Biochemist: The target is a bacterial AraC-type arabinose-binding/dimerisation domain-containing protein: MAKFEEVKNGVIFPVGEKNEAYAHFFIGQSYLKNLVADPKIDVGVGNVTFEPGCRNNWHIHHDGFQLLLVTGGEGWYQEEGKAAQFLTGGNVIIIHDGVKHWHGAAKNSWFEHLAITAGIPEWLEPVSDELYNQLQK

The starting nanobody, numbered sequentially, is: QVQLQESGGGLVQAGGSLRLSCAASERGLLILYWGWYRQAPGKEREFVATILLNGRIHYADSVKGRFTISRDNAKNTVYLQMNSLKPEDTAVYYCAAIIKGRGREVEYWGQGTQVTVSS

In silico complex, binder last:
Amino acid sequence: MAKFEEVKNGVIFPVGEKNEAYAHFFIGQSYLKNLVADPKIDVGVGNVTFEPGCRNNWHIHHDGFQLLLVTGGEGWYQEEGKAAQFLTGGNVIIIHDGVKHWHGAAKNSWFEHLAITAGIPEWLEPVSDELYNQLQK
Amino acid sequence: QVQLQESGGGLVQAGGSLRLSCAASERGLLILYWGWYRQAPGKEREFVATILLNGRIHYADSVKGRFTISRDNAKNTVYLQMNSLKPEDTAVYYCAAIIKGRGREVEYWGQGTQVTVSS
Repeated sequence: MAKFEEVKNGVIFPVGEKNEAYAHFFIGQSYLKNLVADPKIDVGVGNVTFEPGCRNNWHIHHDGFQLLLVTGGEGWYQEEGKAAQFLTGGNVIIIHDGVKHWHGAAKNSWFEHLAITAGIPEWLEPVSDELYNQLQK
Repeated sequence: QVQLQESGGGLVQAGGSLRLSCAASERGLLILYWGWYRQAPGKEREFVATILLNGRIHYADSVKGRFTISRDNAKNTVYLQMNSLKPEDTAVYYCAAIIKGRGREVEYWGQGTQVTVSS
């Protein structure tokens, strides 16, 4: 189980800065490094790092998608109405248009993934402690 | 390049009101998210209010019932109506926007406007 100290210099890509503008849509602290933000390229690519226990709110990508390419740590991904899926480095998640989901770090581990995103995000409710604390591998 | 410019800050007595504005420098932008944040001296910048493209609004607990966020899409402008101001609201207020470019989202911040609430 990787500790946050092992990831703060980044696994492959830089950790970047505290995720201030998006912070309202997270419980806990995350970090973002924009890797591709070229106006001629139809997707955005970022490296997202989550401190232990940190997770984003439920959200949906409209007219687009999101790919999560896990580069390190331990985390969770869950779609509405489905069981949560435990994630480690090398896992890839395809998030289709219109799917309500969340993702984030496991309770006692950092988590890091690339996000390749297209479309328009709709941010929804936080992932409650009740739901989150019941997750088991 | 998009720039955000805040206005409307100043000195006001406790119990008073101010209205902040923040305008984006370009037209035709798809603004996914407007946010207001504030930073008091010696403290970290904190969330105040957001309004999303879909119309959802969120407030920090400390300002609920006193502050109102709104927007004018035709002017690419967001507003923060601040009523019943308290000395604890003294801070530099920043607007932020997440703007959808072609396939990417880009975060922009204004330079900030000072709000000082005297007792």

Structural biologist: All structures and binding effects here are computed, not measured.

Biochemist: The first variant makes Y33I in CDR1 and R104A in CDR3, where the old residues touch target F25 and A37, respectively. True or false: binding weakens.

Structural biologist: False, predicted binding is much stronger. I33 reaches target Y22 as well as F25, A104 still meets A37, and binder Y37 and R56 gain hydrogen bonds to the target backbone. Smaller side chains may allow closer seating, though neither earns separate credit. Both carry forward, as each variant builds on the best design so far.

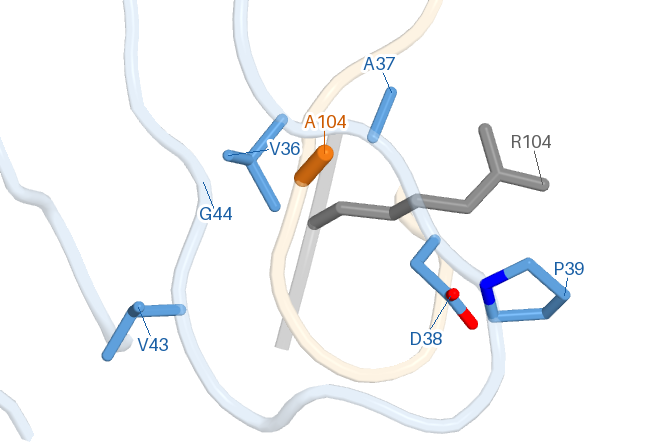
R104A near target A37 and V43, with the old side chain gray, the new orange and target residues blue. These views use one predicted model apiece and draw its polar contacts as dashes; the text follows the consensus of the predictions, so the two can differ.

Biochemist: Binder G103 makes a backbone hydrogen bond with target I41. Does G103A make the nanobody stickier?

Structural biologist: No, far less sticky in the prediction. Alanine rests against target D42 and V43 without that bond. Even a methyl group seems to obstruct the backbones' approach.

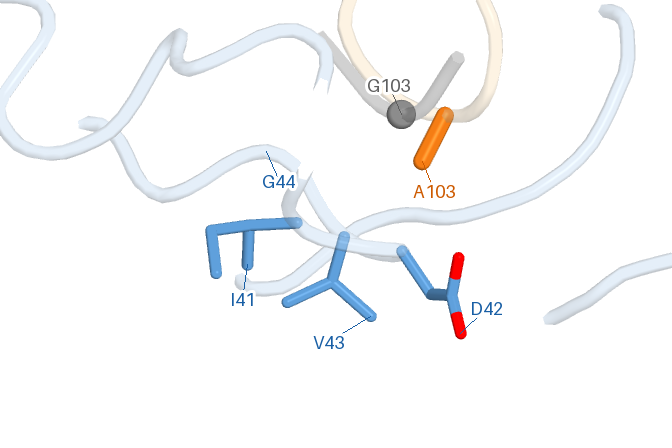
G103A beside target I41, D42 and V43.

Biochemist: Binder I33 touches target Y22 and F25, and binder I98 touches A21 and Y22. Would I33L with I98L be a step backward?

Structural biologist: Yes, modelled binding worsens sharply. The leucines instead meet target E122 and P121, respectively, and binder Y37 loses its hydrogen bond. Since hydrophobicity hardly changes, shape probably matters.

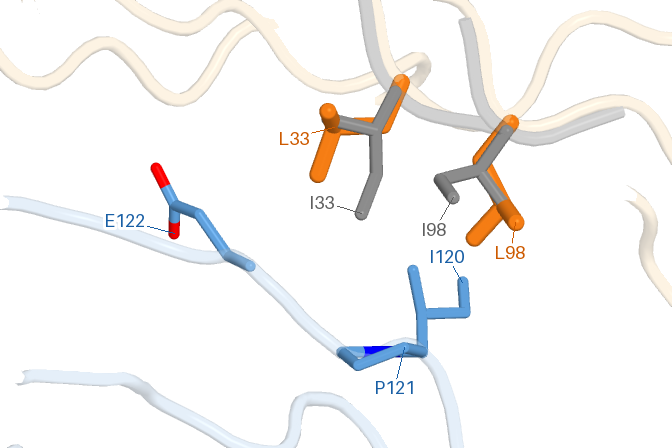
I33L and I98L near target P121 and E122, with the old binder overlaid on the new pose.

Biochemist: Binder H58 touches target H24, while binder R102 meets P39 and K40 and salt-bridges D42. With H58D and R102G, would it hold more firmly?

Structural biologist: Yes, a firmer hold is predicted, and both stay. D58 hydrogen-bonds to target H24. G102 only grazes the target, but neighbouring G103 adds a backbone bond to target G44. These bonds may outweigh the lost salt bridge.

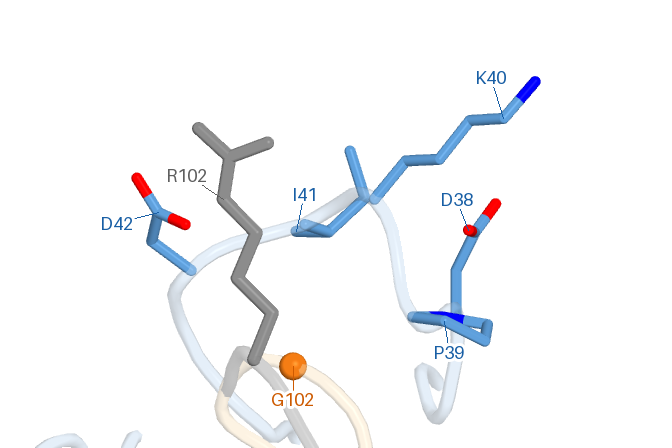
R102G beside target P39, K40 and D42.

Biochemist: Binder L32 lies against target I120 and P121, and binder I98 against A21 and Y22. Is L32Y with I98Y an improvement or a regression?

Structural biologist: A large predicted regression. Y32 keeps both partners, but Y98 loses target Y22. The rings may be too bulky at one or both positions.

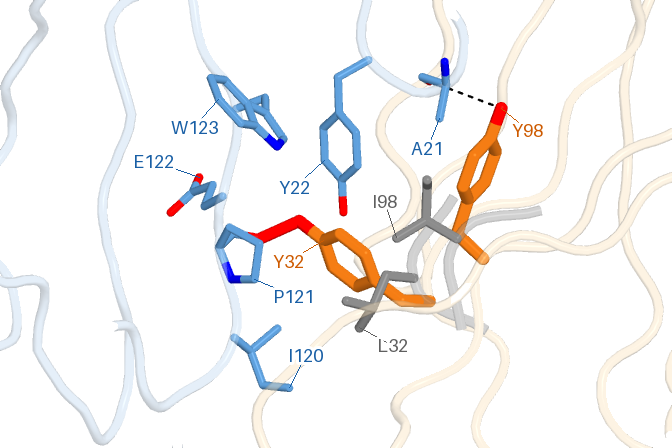
L32Y and I98Y near target A21, Y22, I120 and P121.

Biochemist: Binder G103 bonds to target I41 and G44, while binder E105 hydrogen-bonds to Y22 and touches P121. True or false: G103H with E105I weakens binding.

Structural biologist: True, predicted binding is far weaker. No reliable arrangement emerges, so the new contacts are unknown. Given G103A, losing glycine could be enough.

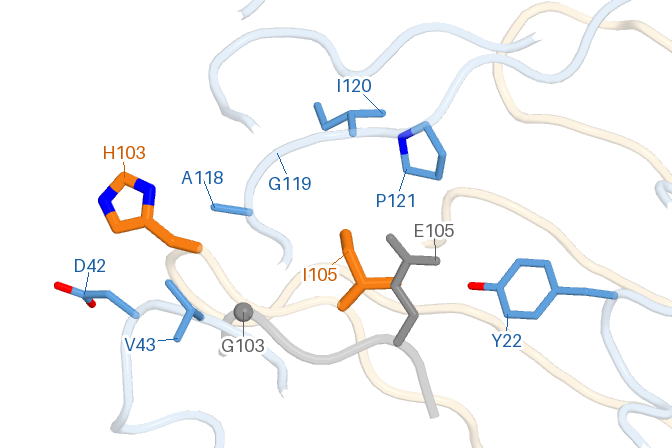
G103H and E105I with target Y22, D42 and P121.

Biochemist: L32G alters the contact with target I120 and P121, and G103R the partner of I41 and G44. Is this pair stickier?

Structural biologist: No, it is computed to be much less sticky. G32 has no lasting contact, and R103 bonds instead to target D42, D63 and G119. These bonds apparently cannot replace the original backbone pairing and packing.

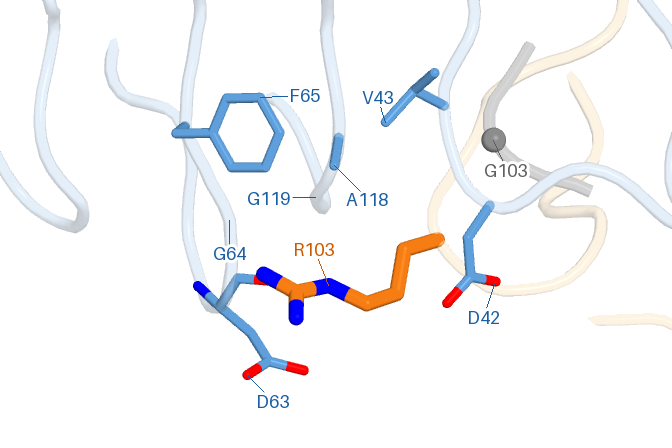
G103R among target D42, D63 and G119.

Biochemist: Binder L30 grazes target I120, and binder I98 meets A21 and Y22. Would L30D with I98L be a step backward?

Structural biologist: Yes, predicted binding worsens. L98 keeps both partners, but D30 finds no stable one, and binder L32 loses target I120 and P121. The added charge may unsettle CDR1, though its effect isn't isolated.

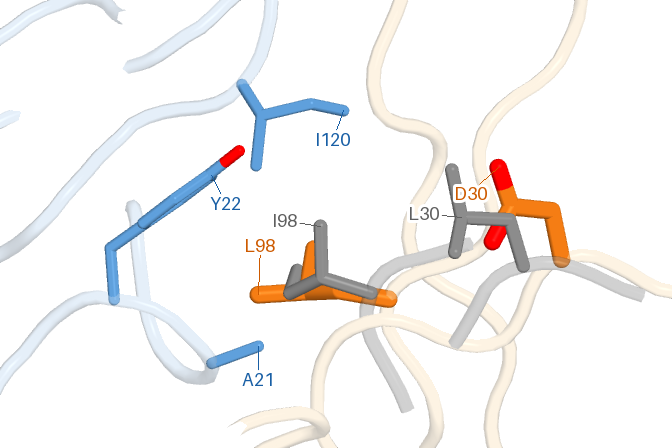
L30D and I98L with target A21, Y22 and I120.

Biochemist: Binder E107 touches target A21 and hydrogen-bonds to its backbone. Would E107P give a firmer hold?

Structural biologist: No, a far looser one in the model. Proline still touches A21, but the binder shifts, and its I33 and L52 lose target F25. Proline's rigid backbone probably distorts the end of CDR3.

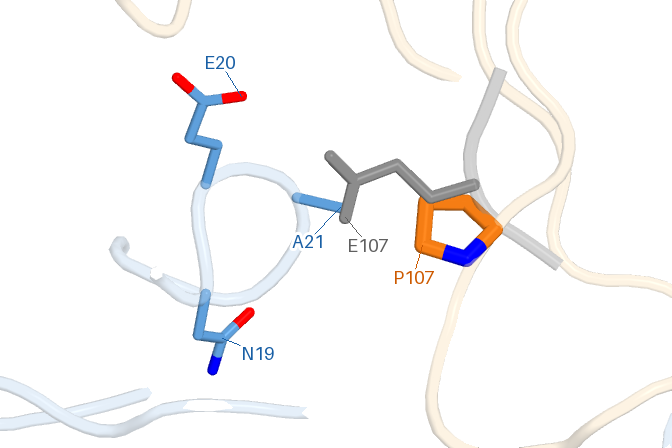
E107P beside target E20 and A21.

Biochemist: Binder G102 skims target D38, P39 and I41. Is G102H an improvement or a regression?

Structural biologist: A large computed regression, although histidine touches target P39 and K40 and hydrogen-bonds to D42. The contacts don't explain it; perhaps this loop benefits from glycine's flexibility.

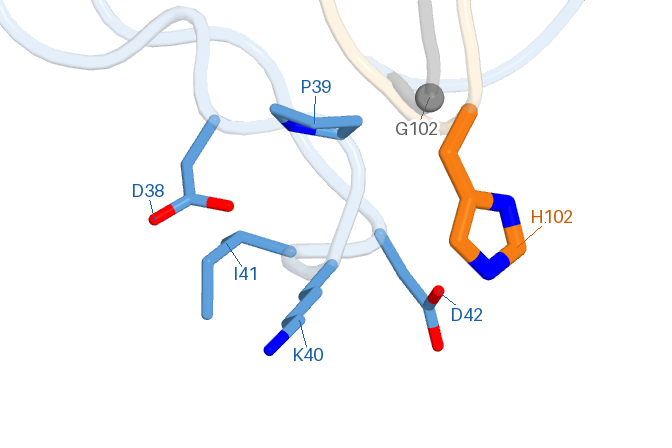
G102H beside target P39, K40 and D42.

Biochemist: In CDR2, T50 scarcely reaches target H24 and F25. True or false: T50M weakens binding.

Structural biologist: False, predicted binding strengthens, and the substitution is kept. Methionine settles against both rings, its longer, nonpolar side chain probably filling space that threonine leaves open.

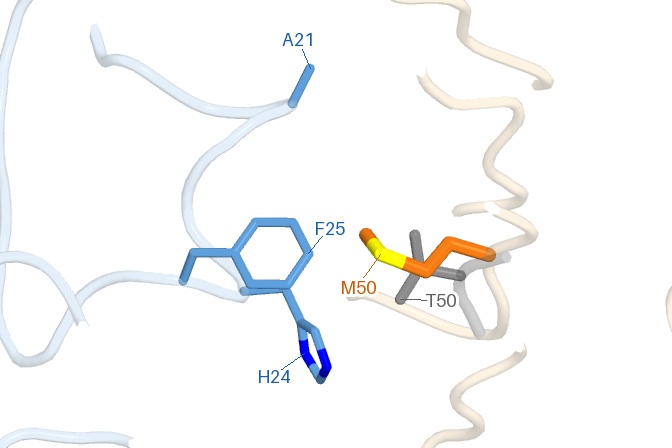
T50M beside target H24 and F25.

Biochemist: Binder E107 bonds to target A21 and sits near target E20. Does E107A make the nanobody stickier?

Structural biologist: Yes, stickier by prediction, so it joins the best design so far. Alanine only brushes A21, but removing repulsion between the two glutamates plausibly outweighs the lost hydrogen bond.

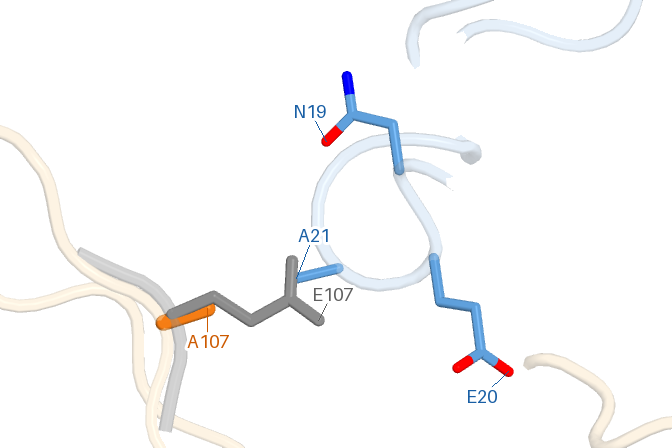
E107A beside target E20 and A21.

Biochemist: Binder M50 rests on target H24 and F25. Would M50L be a step backward?

Structural biologist: No, predicted binding stands about still, so methionine stays. Leucine touches both rings too, suggesting that either hydrophobic side chain has enough reach.

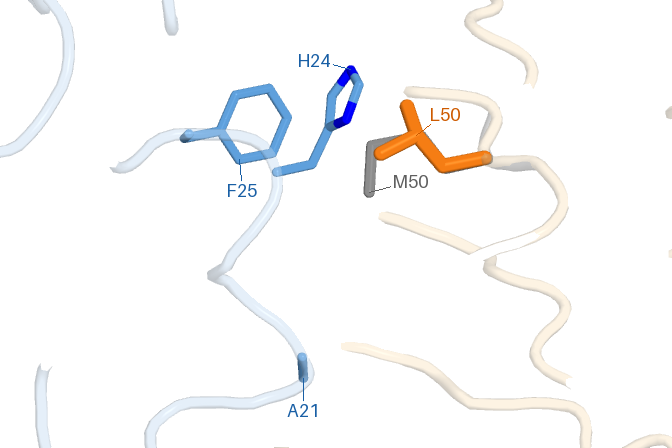
M50L beside target H24 and F25.

Biochemist: Binder L32 contacts target I120 and P121, and binder E105 contacts Y22 and P121. Would L32W with E105Y hold more firmly?

Structural biologist: No, about as firmly in the model, and neither is kept. W32 meets target P121 and W123, while Y105 retains both partners and bonds to target G119's backbone. Binder K100 loses its own G119 bond, so gains and losses may cancel.

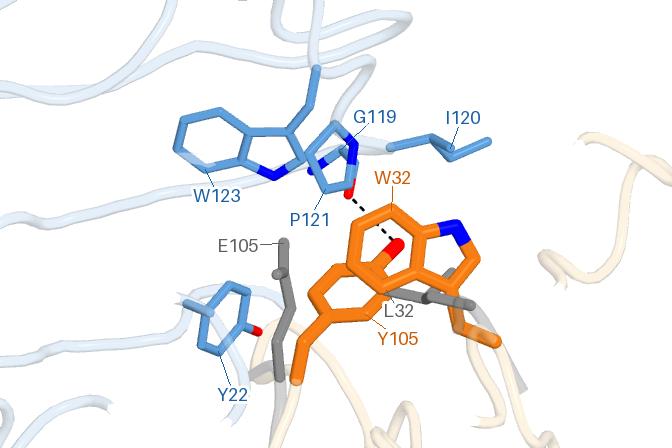
L32W and E105Y near target Y22, G119, P121 and W123.

Biochemist: L32V changes the contact with target I120 and P121, and M50D that with H24 and F25. Together, an improvement or a regression?

Structural biologist: A predicted regression. V32 hardly reaches I120, and D50 only skims the rings. Both are probably too short, and a carboxylate is a poor partner for phenylalanine.

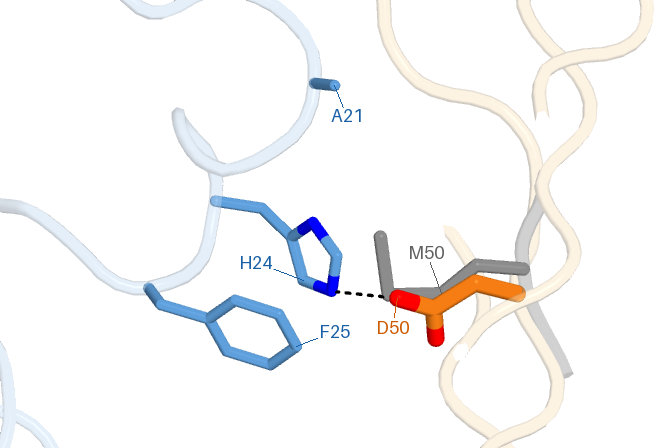
M50D beside target H24 and F25.

Biochemist: Binder G103 pairs with the backbone of target I41 and G44. True or false: G103L weakens binding.

Structural biologist: True, modelled binding falls steeply. Leucine touches target D42 and A118, and both backbone bonds vanish, again suggesting that the pairing leaves no room for a side chain.

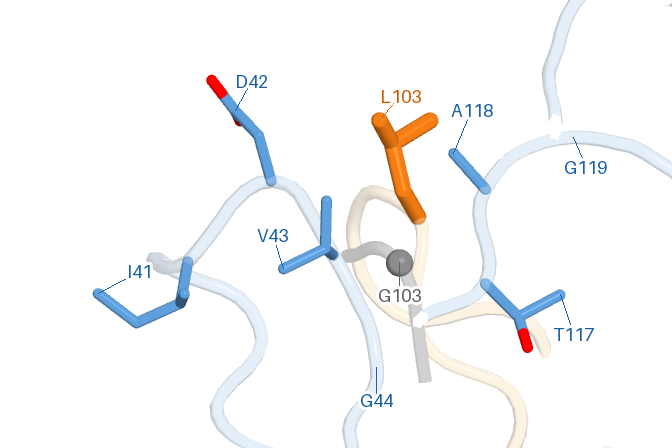
G103L among target I41, D42, G44 and A118.

Biochemist: Binder L32 sits on target I120 and P121, while binder E105 bonds to Y22 and touches P121. Is L32T with E105L stickier?

Structural biologist: No, far less sticky by prediction. T32 keeps its partners, but the binder shifts and L105 meets target V45, A115 and T117, bonding to Y22 through its backbone. Binder L52 loses target F25, so the new packing may pull other contacts apart.

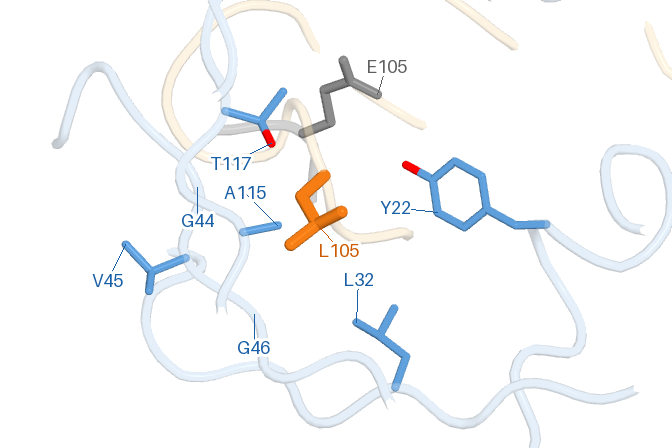
E105L near target Y22, V45, A115 and T117, with the old binder overlaid on the new pose.

Biochemist: Which design ranks best overall?

Structural biologist: The one carrying Y33I, T50M, H58D, R102G, R104A and E107A, predicted to bind far better than the start: QVQLQESGGGLVQAGGSLRLSCAASERGLLILIWGWYRQAPGKEREFVAMILLNGRIDYADSVKGRFTISRDNAKNTVYLQMNSLKPEDTAVYYCAAIIKGGGAEVAYWGQGTQVTVSS

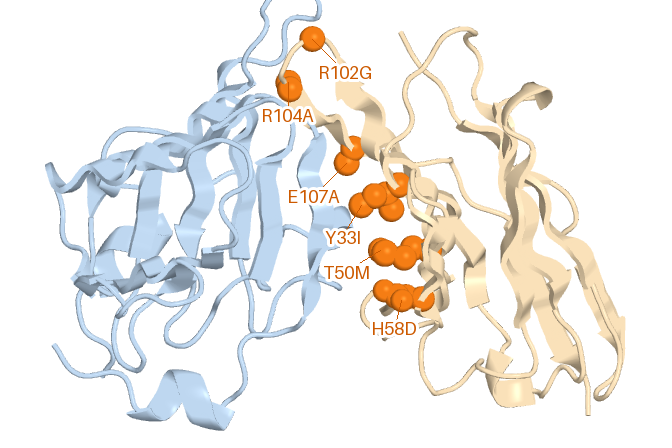
The final complex, with the target pale blue, the binder pale orange and substituted side chains as orange spheres.

Biochemist: What does this target want from a binder?

Structural biologist: The predictions favor hydrophobic cover over target A21, Y22, H24 and F25, supplied by binder I33, F47, L52, I98, W109 and methionine or leucine at 50. Polar contacts surround it: binder R45 with target E20, D58 with H24, and E105 with Y22. Binder L32 covers target I120 and P121, though tryptophan there with tyrosine at 105 does about as well.

In CDR3 they favor small residues: G102, A104, an uncharged A107 near target E20, and above all G103, whose backbone pairs with target I41 and G44. They disfavor every side chain tried at binder position 103, histidine at 102 and proline at 107. Judging only from paired substitutions, they also argue against replacing binder I98, shrinking L32, or placing aspartate at 30 or 50.